Interviewer: The target is a bacterial CENP-V/GFA domain-containing protein, with this sequence: MSKLTGSCLCGARRYEINGEVQGVYICHCSLCRKASGSVGNSILIVPKEHFRWIQGADHGITYELRPTYTITRCKTCGTPLPAEEDAKAVYVTAGTLDVPLGFGICTHLFCASRADWDRDNIDTQFRSEL

The starting antibody Fv, numbered sequentially along its heavy chain (HC) and light chain (LC), is: VH: QVQLQESGPGLVKPSETLSLTCTVSGFDVSKYNWHWVRQAPGKGLEWLGVISKRRQTYYNTPFTSRLTISVDTSKNQFSLKLSSVTAADTAVYYCARWGGLEEPHWGQGTLVTVSS VL: EIVLTQSPDFQSVTPKEKVTITCRASQSIDYDLHWYQQKPDQSPKLLIKHASTLESGIPSRFSGSGSGTDFTLTINSLEAEDAATYYCQQDLTWIETFGQGTKLEIK

Designer: All the structures and shifts in binding here are computed, and none has been confirmed by measurement.

Interviewer: HC Gln56, in CDR-H2, rests against target Glu64. Would changing glutamine 56 to histidine make the binder hold on more firmly?

Designer: No, it is predicted to hold about as firmly as before. Histidine keeps the contact and adds a hydrogen bond to Glu64, which may only repay the cost of shedding water. The starting design remains the reference, the best so far.

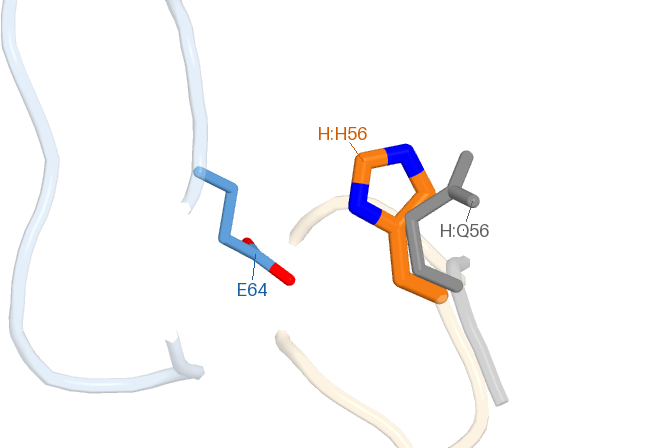
HC glutamine 56 to histidine beside target Glu64, with the old side chain gray, the new one orange and the target blue. Throughout, dashed lines are the polar contacts of just the one model drawn; a bond that most other predictions lack is treated as absent in the text.

Interviewer: HC Gly99, in CDR-H3, grazes target Thr68. Does glycine 99 to serine improve or worsen binding?

Designer: It worsens predicted binding, and the variant has no reliable pose. The loop may need glycine's small size or backbone freedom.

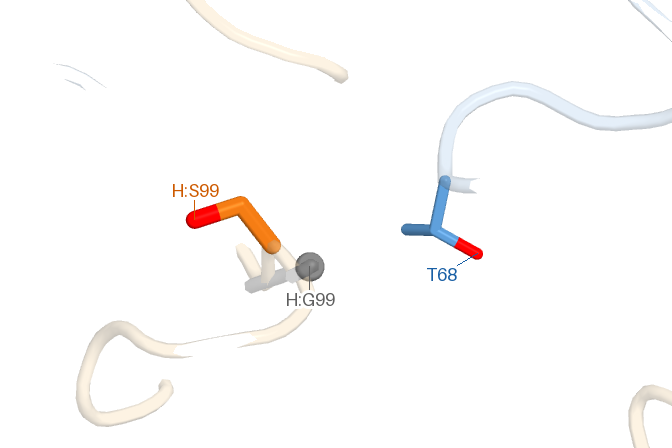
HC glycine 99 to serine, with target Thr68.

Interviewer: HC Asn33, in CDR-H1, lies against target Pro67. Is binding lost with asparagine 33 to tyrosine?

Designer: Yes, modelled binding declines sharply. The new contacts are uncertain, but a large aromatic ring probably cannot fit where the small amide meets the proline.

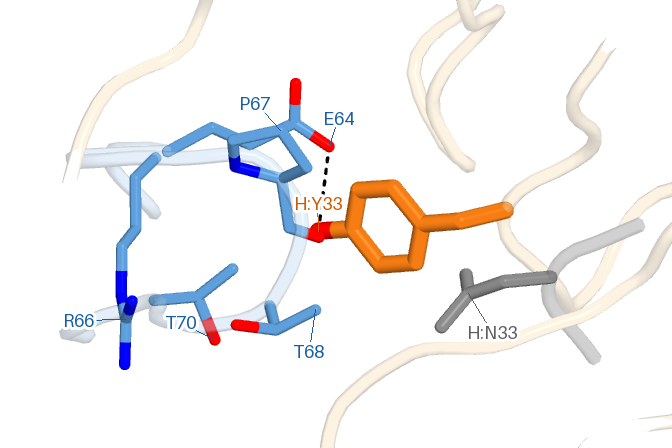
HC asparagine 33 to tyrosine, with target Glu64, Arg66, Pro67, Thr68 and Thr70.

Interviewer: HC Ser52, in CDR-H2, hydrogen-bonds to target Glu64 and touches Pro67. What happens to affinity with serine 52 to arginine?

Designer: Predicted affinity falls steeply, with no dependable placement on the target. Arginine's charge complements glutamate, but its length likely overwhelms a space suited to a small hydroxyl.

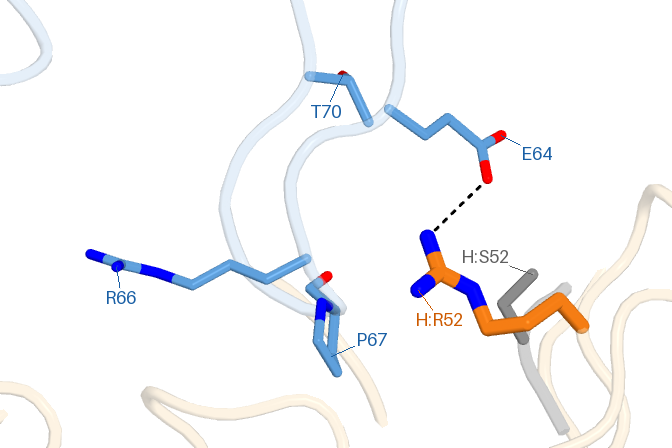
HC serine 52 to arginine, with target Glu64, Arg66, Pro67 and Thr70.

Interviewer: At that same contact with target Glu64 and Pro67, would HC serine 52 to asparagine give a firmer hold?

Designer: No, the expected hold is far weaker, and the pose is again unresolved. Even a modestly larger polar residue fares badly, suggesting that serine's size and hydrogen-bond geometry both matter.

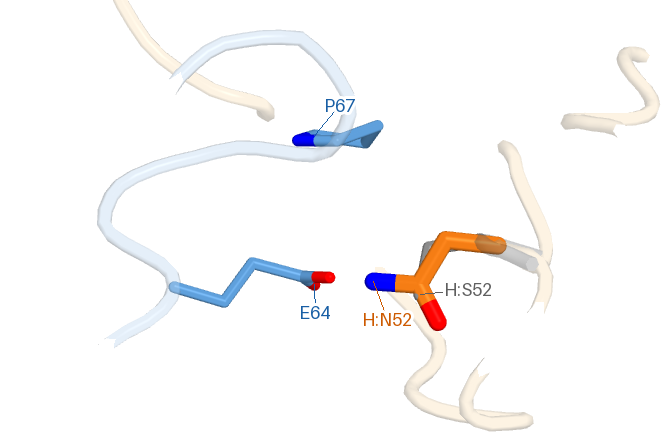
HC serine 52 to asparagine, laid onto the earlier design's pose, with target Glu64 and Pro67.

Interviewer: HC Leu101, in CDR-H3, just reaches target Tyr91. Does leucine 101 to phenylalanine help or hurt?

Designer: Neither; the prediction looks neutral. The ring also only skims Tyr91, so its extra hydrophobic surface probably goes unused.

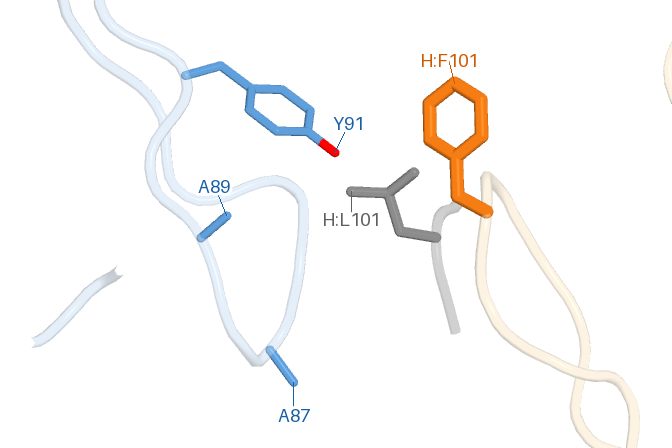
HC leucine 101 to phenylalanine, with target Ala87, Ala89 and Tyr91.

Interviewer: LC Asp30, in CDR-L1, hydrogen-bonds to both the backbone and side chain of target Ser30. Is binding lost with aspartate 30 to lysine?

Designer: Yes, computed binding declines greatly, and no trustworthy pose emerges. Lysine is longer and oppositely charged, and its ammonium group cannot accept hydrogen bonds, so it likely forfeits that pairing.

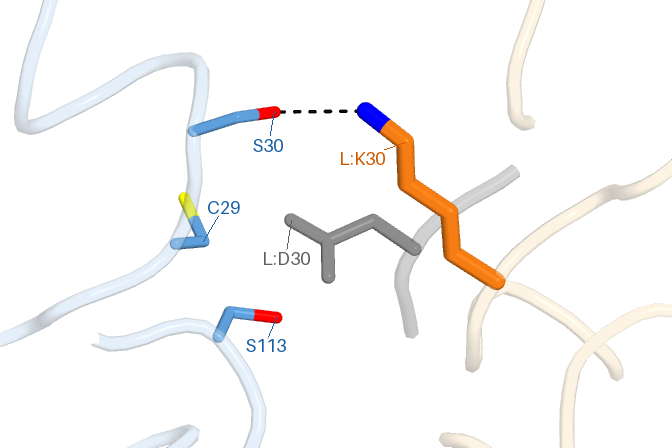
LC aspartate 30 to lysine, with target Cys29, Ser30 and Ser113.

Interviewer: HC Lys53, in CDR-H2, brushes target Glu85. What does lysine 53 to leucine do to affinity?

Designer: Predicted affinity falls. Leucine's contacts can't be placed with confidence, but removing a positive charge may cost attraction to this acidic stretch of the target.

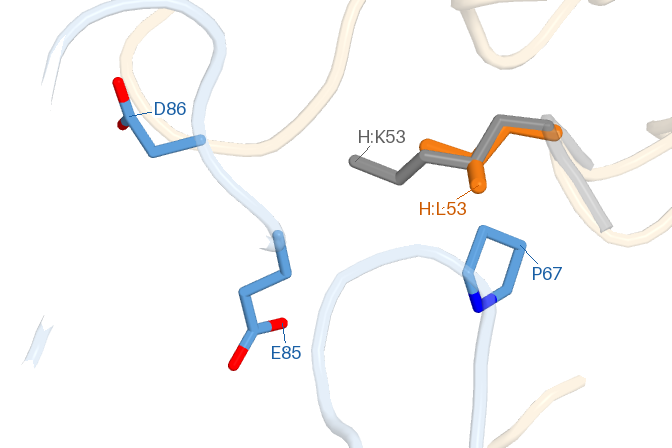
HC lysine 53 to leucine, with target Pro67, Glu85 and Asp86.

Interviewer: HC Tyr32, in CDR-H1, makes no consistent target contact. Would tyrosine 32 to phenylalanine tighten the hold?

Designer: No, the modelled hold is about the same. Phenylalanine makes no lasting contact either, so the hydroxyl seems dispensable.

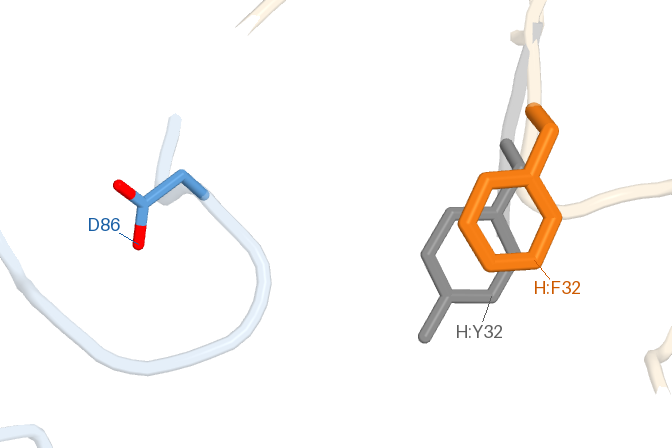
HC tyrosine 32 to phenylalanine, with target Asp86.

Interviewer: Its neighbour, HC Lys31, also lacks a regular partner on the target. Does lysine 31 to histidine improve or worsen binding?

Designer: Neither, according to the prediction. Histidine is similarly unengaged, which probably explains the indifference. The reference is still the starting design.

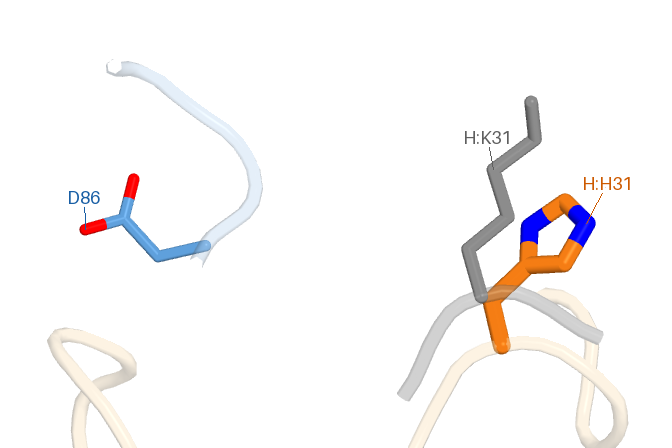
HC lysine 31 to histidine, with target Asp86.

Interviewer: LC Trp94, in CDR-L3, makes only glancing contact with target Leu65 and Arg66. Is binding lost with tryptophan 94 to alanine?

Designer: No, binding is predicted to improve. Alanine settles against Arg66, so removing the bulky indole may let the loop fit more closely. This variant becomes the reference.

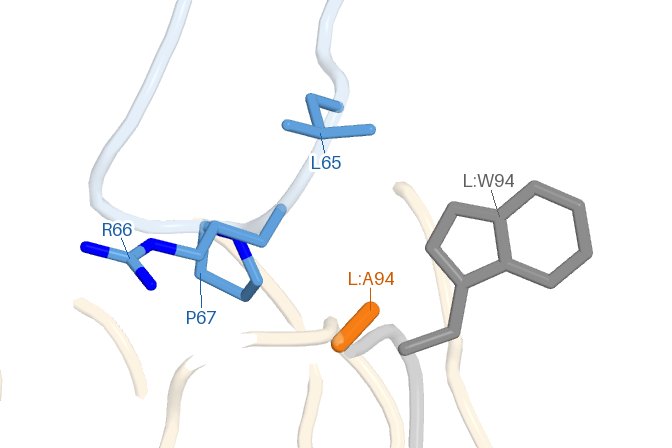
LC tryptophan 94 to alanine, with target Leu65, Arg66 and Pro67.

Interviewer: In that reference, HC Lys53 lightly touches target Glu84, Glu85 and Asp86. What happens to affinity with lysine 53 to arginine?

Designer: Computed affinity holds steady. Arginine brushes Glu84 and Glu85. Together with the leucine variant, this suggests that positive charge matters more than exact shape here. The reference keeps lysine.

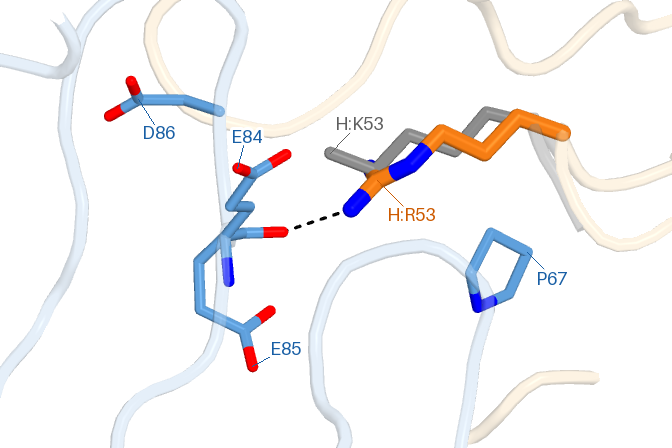
HC lysine 53 to arginine, with target Pro67, Glu84, Glu85 and Asp86.

Interviewer: LC Thr93, in CDR-L3, has marginal contact with target Arg66. Would threonine 93 to serine make the binder hold more firmly?

Designer: No, it is expected to hold about as firmly. Serine's contact is just as faint, so threonine's methyl group apparently adds little. The replacement is not carried forward.

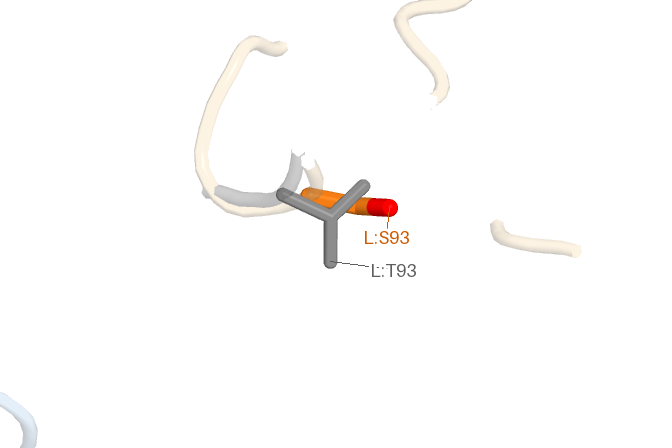
LC threonine 93 to serine, with no target residue close enough to be drawn.

Interviewer: Next door, LC Leu92 hydrogen-bonds through its backbone to target Arg66. Does leucine 92 to phenylalanine help or hurt?

Designer: It helps predicted binding. The backbone bond persists, phenylalanine lies against target Leu31, and LC Asp30 now also nestles against target Ser30. LC Leu92 touches target Leu31 in the starting design but not in the reference, so the larger ring may bridge that hydrophobic gap more reliably. This is the new reference, with LC Ala94 retained.

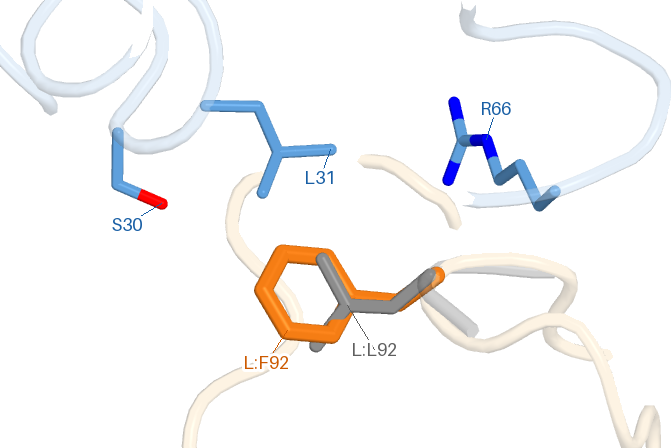
LC leucine 92 to phenylalanine, with target Ser30, Leu31 and Arg66.

Interviewer: LC Tyr31, in CDR-L1, sits against target Phe110 and Ala112 and hydrogen-bonds to the Ala112 backbone. What happens to affinity with tyrosine 31 to glutamate?

Designer: Predicted affinity rises. Glutamate still rests against both residues, but trades the Ala112 bond for hydrogen bonds to the backbone and side chain of target Ser113. A carboxylate can accept from both an amide and a hydroxyl, which plausibly explains the gain. This replacement joins the reference.

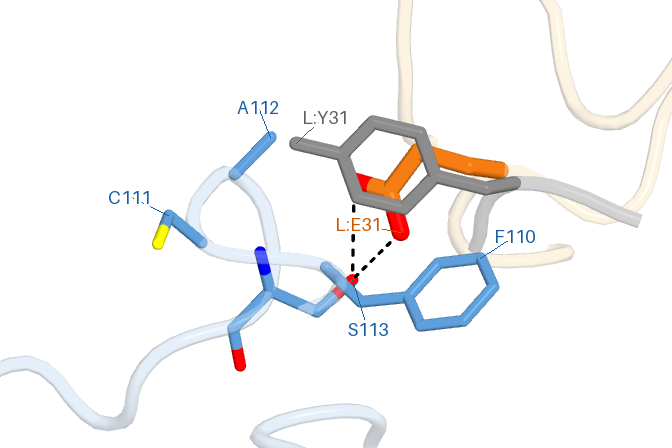
LC tyrosine 31 to glutamate, with target Phe110, Cys111, Ala112 and Ser113.

Interviewer: Which design is best overall?

Designer: The one combining three LC replacements: tryptophan 94 to alanine, leucine 92 to phenylalanine and tyrosine 31 to glutamate. It is predicted to bind far better than the start, with moderate confidence in the modelled interface. Its sequence is: VH: QVQLQESGPGLVKPSETLSLTCTVSGFDVSKYNWHWVRQAPGKGLEWLGVISKRRQTYYNTPFTSRLTISVDTSKNQFSLKLSSVTAADTAVYYCARWGGLEEPHWGQGTLVTVSS VL: EIVLTQSPDFQSVTPKEKVTITCRASQSIDEDLHWYQQKPDQSPKLLIKHASTLESGIPSRFSGSGSGTDFTLTINSLEAEDAATYYCQQDFTAIETFGQGTKLEIK

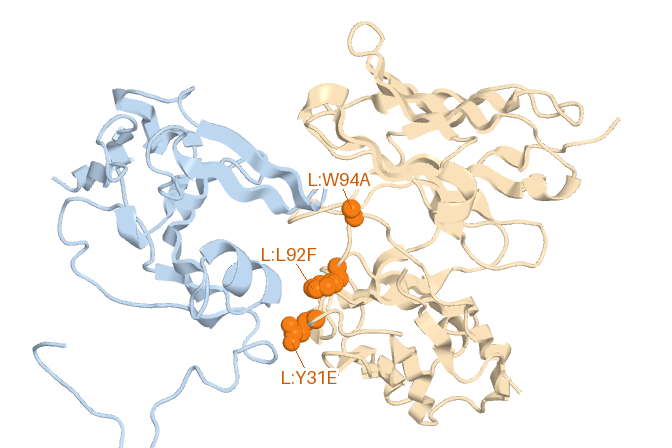
The whole final complex, with the target pale blue, the binder pale orange and the side chains that differ from the start as orange spheres.

Interviewer: So what does this target want from a binder?

Designer: Around target Glu64 and Pro67, the predictions favor a compact HC Asn33 and a small hydroxyl at HC Ser52. HC Val50 and Tyr58 also cradle the proline, while HC Tyr58 hydrogen-bonds to Glu64 and HC Arg54 forms a salt bridge with it, though no variant probes those three. HC position 53 appears to prefer a positive charge near target Glu85.

On the LC, they favor carboxylates at positions 30 and 31, facing target Ser30 and Ser113 respectively, an aromatic ring at 92 against target Leu31, and a small side chain at 94 beside target Arg66. That arginine is also held by a salt bridge from LC Asp32 and by the backbones of LC Asp91 and Phe92, while LC His50 meets target Phe110.

The predictions argue against adding bulk at HC 33, 52 or 99, putting a hydrophobic residue in place of the charge at HC 53, or reversing the charge at LC 30. Conservative replacements where contact is faint or absent are expected to change little.